Biochemist: The target is a peptidase inhibitor of family I36, from Actinomycetes.

Target sequence: MSNSRRASAGTLRTRAAAMLSAVALATSGLVGLSAGPANAIPRTNYCGSSYGFLKSWTIEWRTLPGGYIDVYYNSSNGYNCVIARTNDSVIKSAWDIYVGARPSGGTWVRDGDKAGQHFTQYAGPVYVYAPHNCIDIVGGFDTSGGGSGQGYTGVHCG

Starting minibinder: QEEVFKFKSPFMFFFALMPTMNEKELKEFIEYYKAKRKKYIKKMSPEQLKKLEKIYKKAKEKLKKLQ

Modelled complex:
């Protein structure tokens, strides 16, 4: 998918402008407080236009919402798409962001956990076929003040 | 039913998956540990490091059995 997750040599900061694109405020009209505030921080659909957003799960860091695991779904092909990202209101600098997802009980599809990967803003997308099954998800990251990792099993049970 | 699990270190999640890894995944895990080890030593207590080294040795033993 996108090669700008720092998956390359990590020298190209093409996603540095993403911090300025927080101005996109895609949630400005959505801040109407109709849904849970845990998802107030804008997110970016790196999964593709055929994938609709479902829900975000929190990655806690020192009891704060340090990051999120976003799940998207494509009803045309039955794939879930999962992305882990930090919450830049809480985490100002992170590295070694990783994400994983699997059909519940199955084999994990992972990103960000390979030698040479040094993701600083998000990990994924990872794609999991599970049109009639629950998935398990996980995400995490490291910081100078300690790391965090959190996962959820048995989510999005079709 | 949805269940939550947490890790104090991102390194611990990857090690928690070790028992389910196939041969390819174990090779990747071993290379990941070798590449990241120095960084984790700086951030971990001696007890945490001892636990990680034990898991790493188990991963190498498991890889041997699959080869």
């Amino acid at each position: 998918m996108s090669n700008s997750r720092r998956a390359s040599a990590g020298t190209l900061r093409t996603r540095a402008a993403a911090m300025l694109s927080a101005v996109a405020l895609a949630t400005s009209g959505l801040v109407g407080l109709s849904a849970g505030p845990a998802n107030a921080i804008p997110r970016t659909n790196y999964c593709g236009s055929s994938y609709g957003f479902l829900k975000s799960w929190t990655i806690e860091w020192r009891t704060l919402p340090g990051g999120y695991i976003d799940v998207y779904y494509n009803s045309s092909n039955g794939y879930n798409c999962v992305i882990a990202r930090t919450n830049d209101s809480v985490i100002k600098s992170a590295w070694d962001i990783y994400v994983g997802a699997r059909p519940s009980g199955g084999t994990w599809v992972r990103d960000g956990d390979k030698a040479g990967q040094h993701f600083t803003q998000y990990a994924g997308p990872v794609y999991v076929y599970a049109p009639h099954n629950c998935i398990d998800i996980v995400g995490g990251f490291d910081t100078s003040g300690g790391g965090s990792g959190q996962g959820y099993t048995g989510v999005h049970c079709g | 039913q949805e269940e939550v699990f947490k890790f104090k270190s991102p390194f611990m999640f990857f090690f928690a998956l070790m028992p389910t890894m196939n041969e390819k995944e174990l090779k990747e895990f071993i290379e990941y540990y070798k590449a990241k080890r120095k960084k984790y030593i700086k951030k971990m207590s001696p007890e945490q490091l001892k636990k990680l080294e034990k898991i790493y040795k188990k991963a190498k033993e498991k890889l041997k059995k699959l080869q």

Structural biologist: All the structures and binding effects here are computed, not measured.

Biochemist: The first variant makes Y32F and M44F in the binder. How does it compare with the start?

Structural biologist: It is predicted to strengthen binding and becomes the incumbent. On the binder's second helix, F32 lies against target D113 and K114 as the tyrosine did, so the hydroxyl seems dispensable. Loop position 44 makes no lasting contact with either side chain. Binder Y40 gains a hydrogen bond to target D142, but neither substitution can be credited alone.

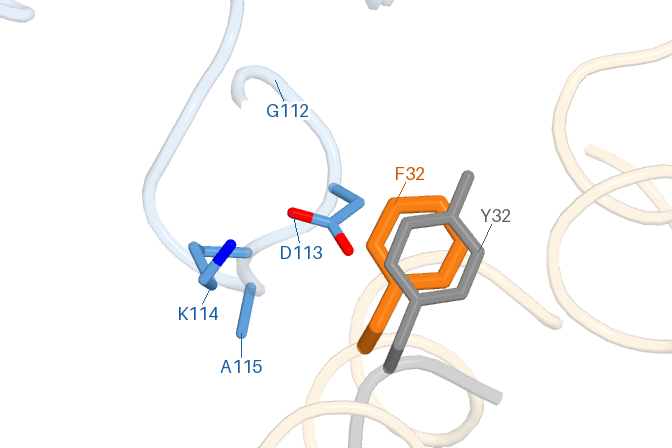
Binder Y32F near target D113 and K114, with the old side chain gray, the new one orange and target residues blue. Throughout, dashed lines are the polar contacts of just the one model drawn; a bond that most other predictions lack is treated as absent in the text.

Biochemist: What about P10R with F13Y, both in the first helix?

Structural biologist: That variant is inferior by the score. The binder sits differently, and R10 loses the proline's packing against target Y98. Y13 gives up target W108 but reaches V99, R110 and D113, hydrogen-bonding to the V99 backbone. These contacts apparently do not compensate for the other changes.

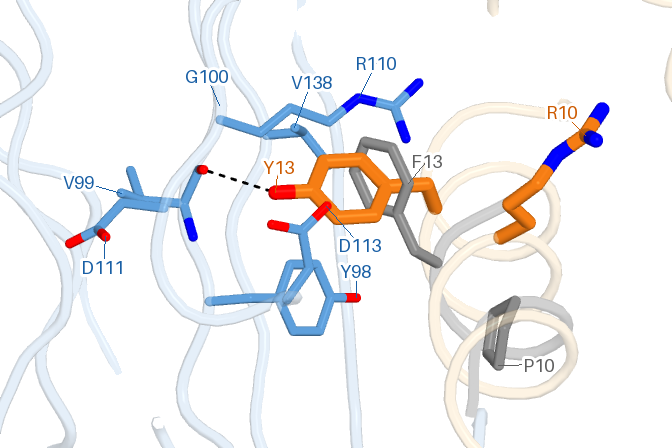
P10R and F13Y near target Y98, V99 and D113, with the designs superimposed.

Biochemist: And F13Y paired with F5V?

Structural biologist: Binding is predicted to weaken greatly, and no reliable placement emerges. In the incumbent, F5 sits on the binder's strand, pairs its backbone with target G151 and covers V138, Y152 and T153. Glycine leaves room for a broad ring, which valine probably cannot fill, though F13Y may contribute too.

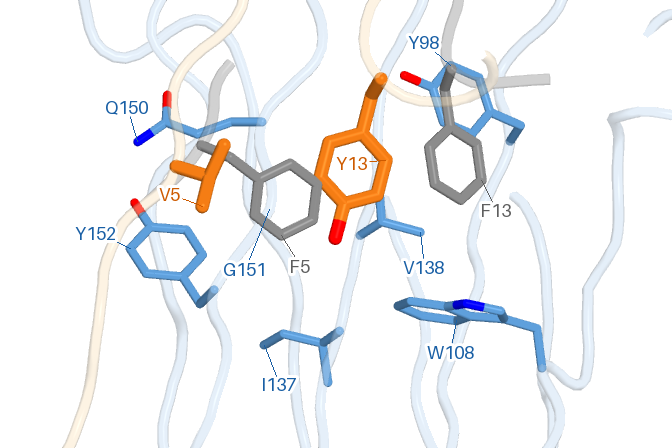
F5V and F13Y near target Y98, V138 and G151.

Biochemist: What happens with P10R and K43N?

Structural biologist: Predicted binding is essentially unchanged, so the incumbent stays. In an altered pose, R10 lies near the like charge of target R110. N43, on the second helix, loses the lysine's salt bridge to target D142 and hydrogen bond to the T143 backbone. The contacts do not explain why this costs so little.

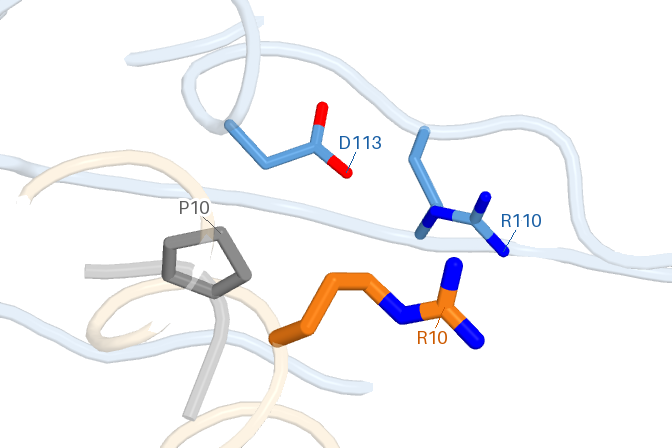
P10R near target R110 and D113, with the designs superimposed.

Biochemist: How do E2W and E31D fare?

Structural biologist: They are far inferior by the score. Near the binder's N-terminus, E2 hydrogen-bonds to target W57 and touches V155. Tryptophan loses that bond and rests on target Y152 and V155. Position 31, in the second helix, only grazes target A115 either way. The bulky ring may fit poorly, but the contacts hardly account for so large a drop.

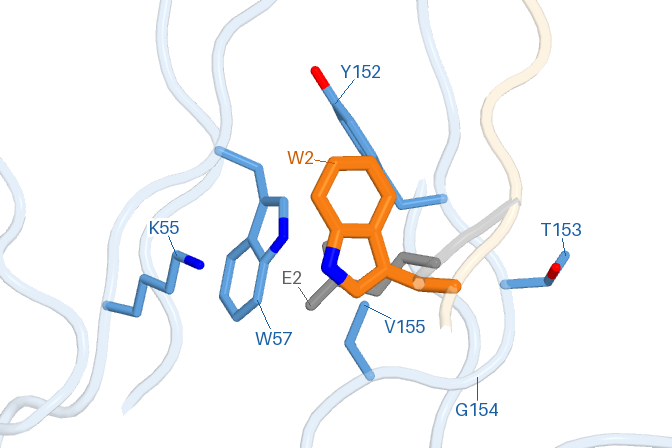
E2W near target W57, Y152 and V155.

Biochemist: Take K8T with K36N.

Structural biologist: The pair is predicted to weaken binding sharply, leaving the binder's position uncertain. Loop residue K8 only brushes target G147 and S148. K36, however, reaches from the second helix to form a salt bridge with target D96 and hydrogen bonds with H118 and the Q117 backbone. Short, neutral asparagine is therefore the likelier cause.

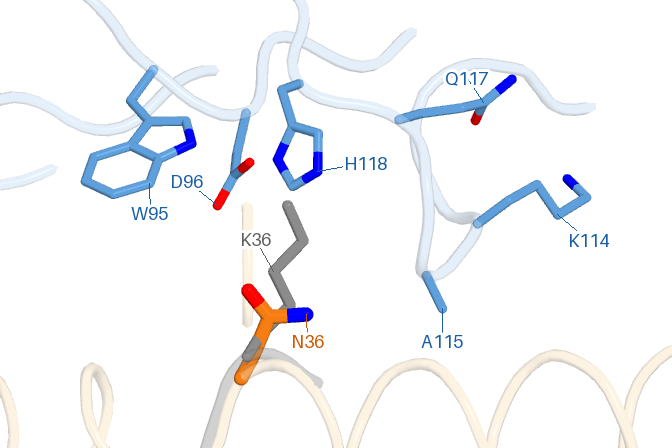
K36N near target D96, Q117 and H118, overlaid on the incumbent's pose.

Biochemist: What does E2P do alongside F13Y?

Structural biologist: This variant is far superior by the score and takes over as incumbent. P2 replaces the hydrogen bond to target W57 with packing, an arrangement that suits proline and aromatic rings, and keeps V155. Y13 retains target Y98 and V138, leaves W108 and hydrogen-bonds to D113. Binder F7 also gains target Q150, while F5 loses Y152. Since F13Y appeared in two inferior variants, its value may depend on its partner, or E2P may supply the gain.

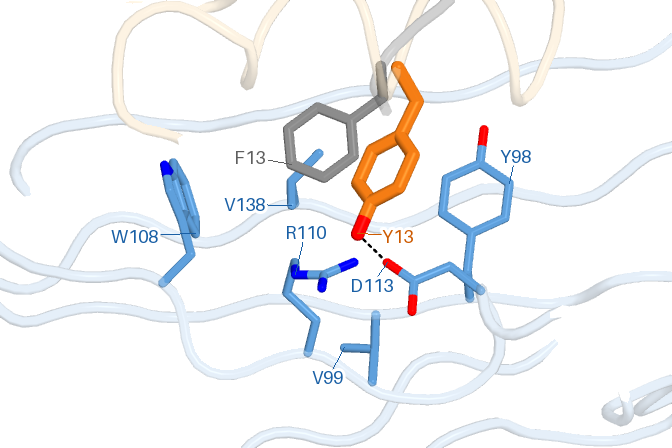
F13Y near target Y98, D113 and V138.

Biochemist: Now P2E, V4L, A35L and K39H together?

Structural biologist: Predicted binding weakens. The pose changes and all four positions lose their hold on the target: P2 had touched W57 and V155, strand residue V4 had touched Q150 and Y152, and second-helix residues A35 and K39 had touched A115 and W95, respectively. Leucine might crowd the alanine's place, but no single cause stands out.

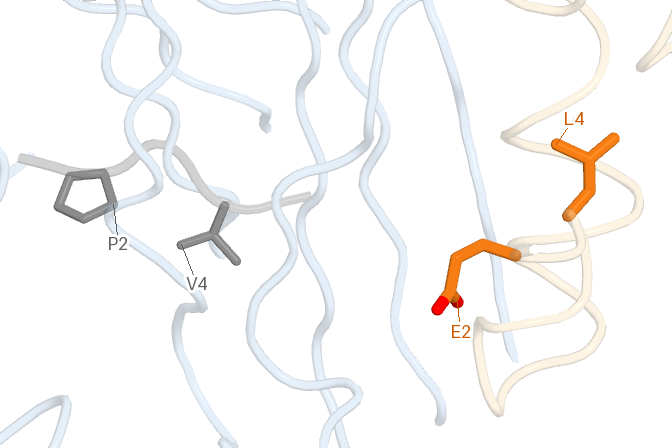
P2E and V4L in the superimposed designs, with no target residue close enough to draw.

Biochemist: What of F5Y, F7P, S9Y and E25D?

Structural biologist: The set is much inferior by the score, with no dependable model of the complex. Binder F7 pairs its backbone with target G149 and contacts Y98, V138 and Q150. Proline removes both the aromatic ring and the amide hydrogen, so it plausibly disrupts strand pairing. The other substitutions add a hydroxyl at position 5, enlarge a loop residue skimming target Y98, and shorten the acid paired with target R110.

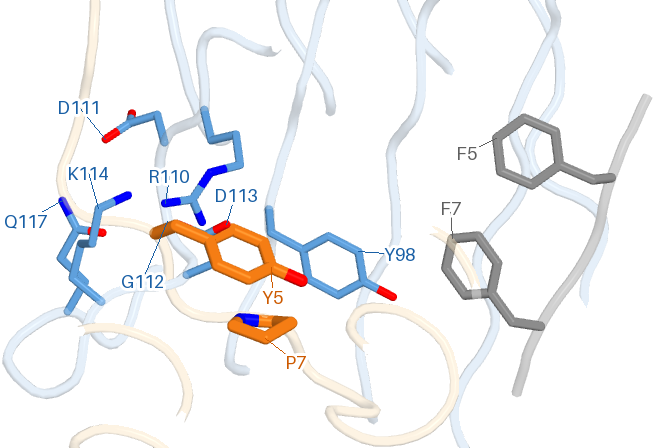
F7P and F5Y with target Y98, R110 and D113, overlaid on the incumbent's pose.

Biochemist: And P10R with A16Y?

Structural biologist: A large weakening of binding is predicted. R10 contacts target D96, Y98 and D113 and hydrogen-bonds to the G112 backbone. Y16, in the first helix, just skims target W108 and T153, where alanine made no lasting contact. Meanwhile binder A35 leaves target A115, and binder K36 loses its packing on D96 and bond to Q117. In this pose, arginine may compete with K36 for the acidic patch.

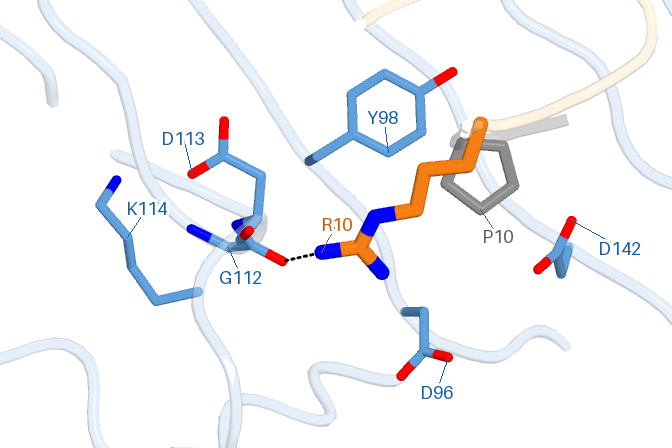
P10R near target D96, Y98, G112 and D113.

Biochemist: Suppose P10R comes with F5V.

Structural biologist: That is far inferior by the score, and the binder cannot be placed reliably. It gives up the proline against target Y98 and the phenyl ring over V138, G151 and T153. Both F5V variants behave this way despite different partners, which points toward the missing ring.

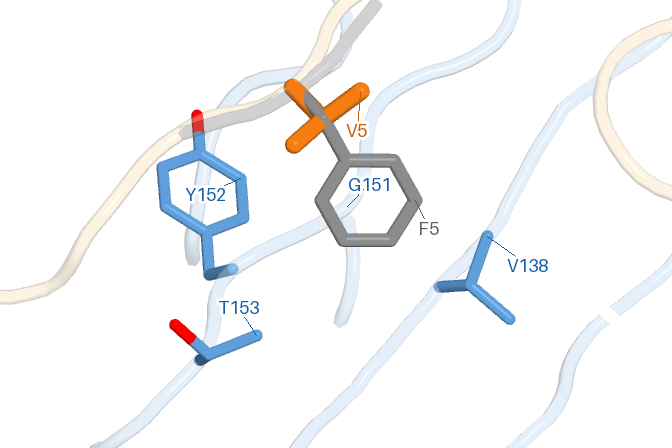
F5V near target V138, G151 and T153.

Biochemist: How about P2V and F5L?

Structural biologist: They are predicted to weaken binding severely, with no trustworthy pose. Both positions stay hydrophobic, but shape probably matters: valine lacks proline's ring against target W57, and leucine lacks phenylalanine's flat face over G151.

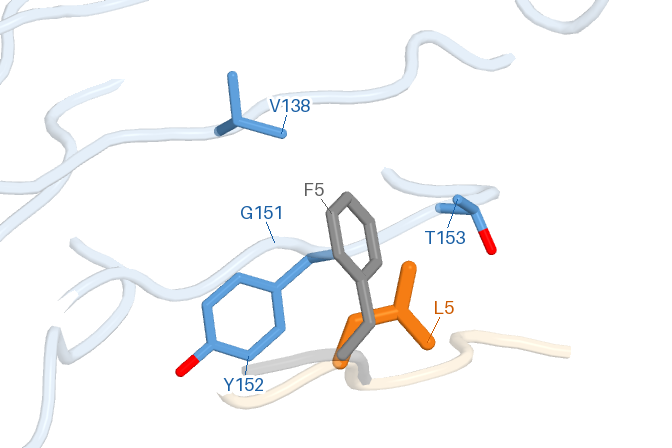
F5L near target V138, G151 and T153.

Biochemist: And F5L with L17I?

Structural biologist: This one is inferior by the score. L5 keeps its backbone bond and packing with target G151 but loses V138 and T153, and binder F7 loses target Y98. On the first helix, I17 stays on target W108, adds a hydrogen bond to it from the binder backbone, and exchanges R110 for V138. Leucine at position 5 thus seems to preserve strand pairing while covering too little surface.

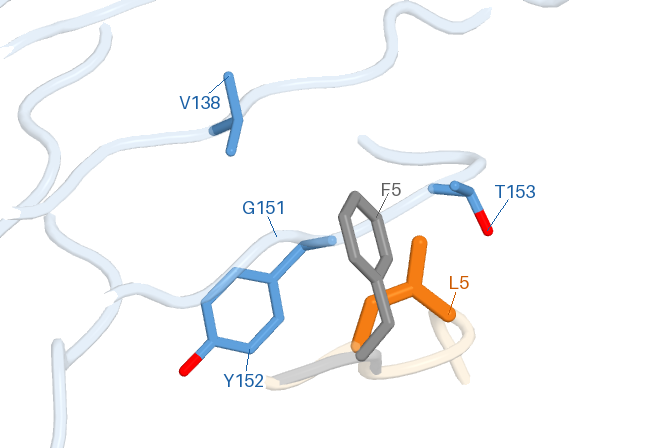
F5L beside target V138, G151, Y152 and T153.

Biochemist: What comes of E3K, V4I, T20S and K43V?

Structural biologist: Binding is predicted to weaken substantially. K3 loses the backbone bond that E3 made with target T153, I4 keeps Y152 but not Q150, and binder F5 and F7 shed contacts, suggesting a loosened strand. Loop position 20 remains marginal. V43 touches target W95, S144 and G146, but its side chain cannot replace the hydrogen bond to T143. A new contact between binder P10 and target G147 does not offset the losses.

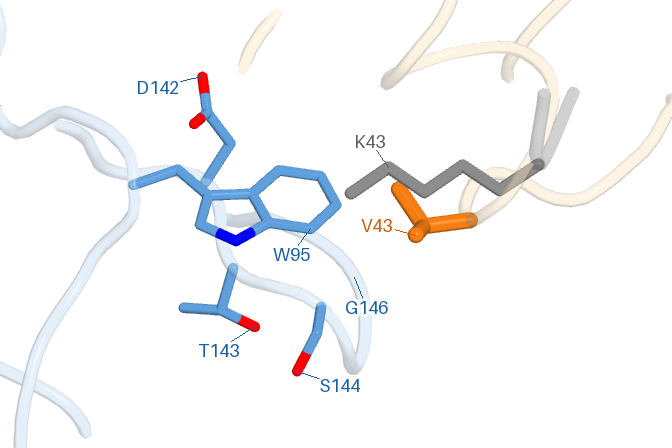
K43V near target W95, T143, S144 and G146.

Biochemist: Consider K36T with K43L.

Structural biologist: By the score it is greatly inferior, and its placement is unresolved. The substitutions remove the charge that pairs with target D96 and the groups that bond to the Q117 and T143 backbones. Together with K36N, this suggests position 36 needs length and positive charge, although neither replacement appears alone.

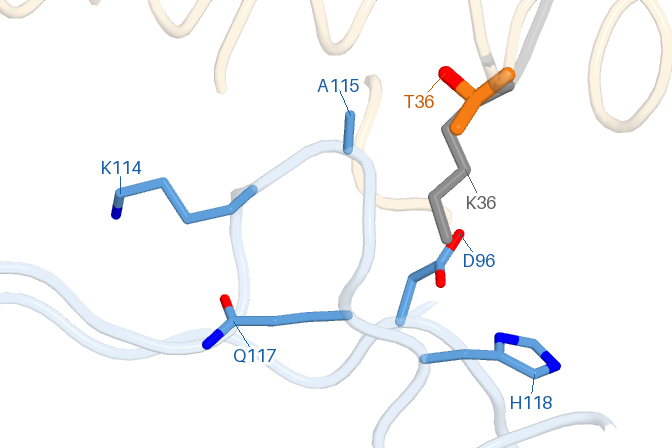
K36T near target D96 and Q117, overlaid on the incumbent's pose.

Biochemist: What about V4I, L17I, K43N and Q48E?

Structural biologist: The combination is predicted to strengthen binding and becomes the incumbent. I4 keeps target Q150 and Y152. I17 retains target W108 and R110, adding V138 and a backbone hydrogen bond to W108. N43 keeps the bond to the target T143 backbone, adds one to D142 and rests on G146, so a compact amide seems to suit this loop. E48, on the third helix, stays off the interface like the glutamine. Binder M18 and Y40 gain packing on target R110 and W95, respectively, while binder E25 loses its salt bridge to R110. V4I, L17I and K43N each appeared earlier without an overall gain, so the credit belongs to the set.

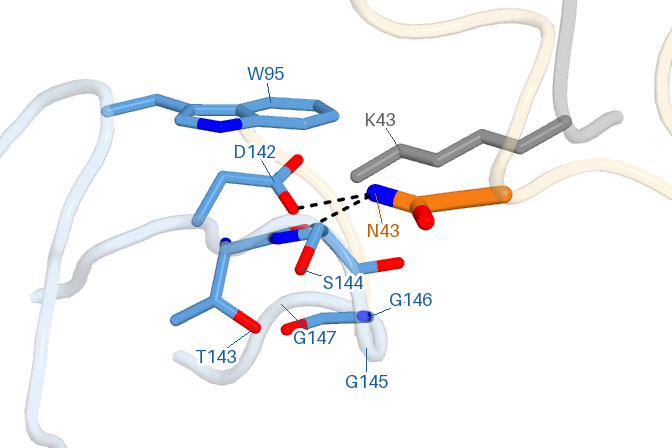
K43N near target D142, T143 and G146.

Biochemist: Which design is best overall?

Structural biologist: This one, carrying E2P, V4I, F13Y, L17I, Y32F, K43N, M44F and Q48E. It is far superior to the start by the score, with a confidently predicted interface.

Final sequence: QPEIFKFKSPFMYFFAIMPTMNEKELKEFIEFYKAKRKKYIKNFSPEELKKLEKIYKKAKEKLKKLQ

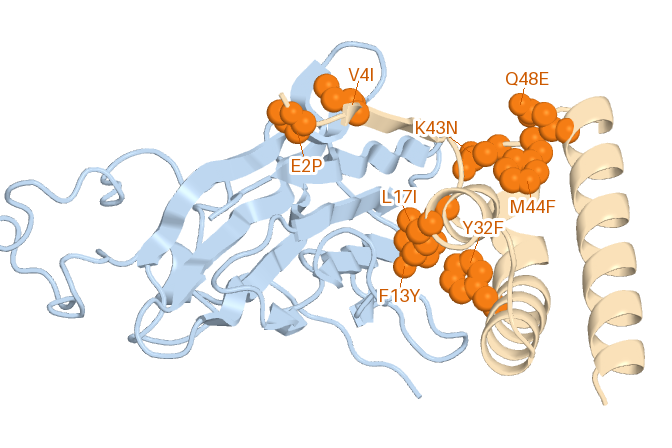
The final complex, with the target pale blue, the binder pale orange and side chains that differ from the start as orange spheres.

Biochemist: So what does this target want from a binder?

Structural biologist: The predictions favor a strand whose positions 3, 5 and 7 pair with the backbone of target T153, G151 and G149, with phenylalanines at 5 and 7 covering the surface around V138. Beside them, proline at 2 suits target W57, a branched hydrophobe at 4 suits Y152, and lysine at 6 pairs with E60.

On the first helix, they favor proline at 10 against target Y98, tyrosine at 13 reaching D113, and isoleucine at 17 against W108. On the second, they favor glutamate at 28 for target R110, phenylalanine at 32 over D113 and K114, lysine at 36 for D96, tyrosine at 40 against W95, and a hydrogen-bond donor at 43 for the T143 backbone.

They argue against smaller side chains at 5, proline at 7, short neutral residues at 36 and hydrophobes at 43, while arginine at 10 never accompanies a gain. Since every variant combines substitutions, each of these preferences remains an inference.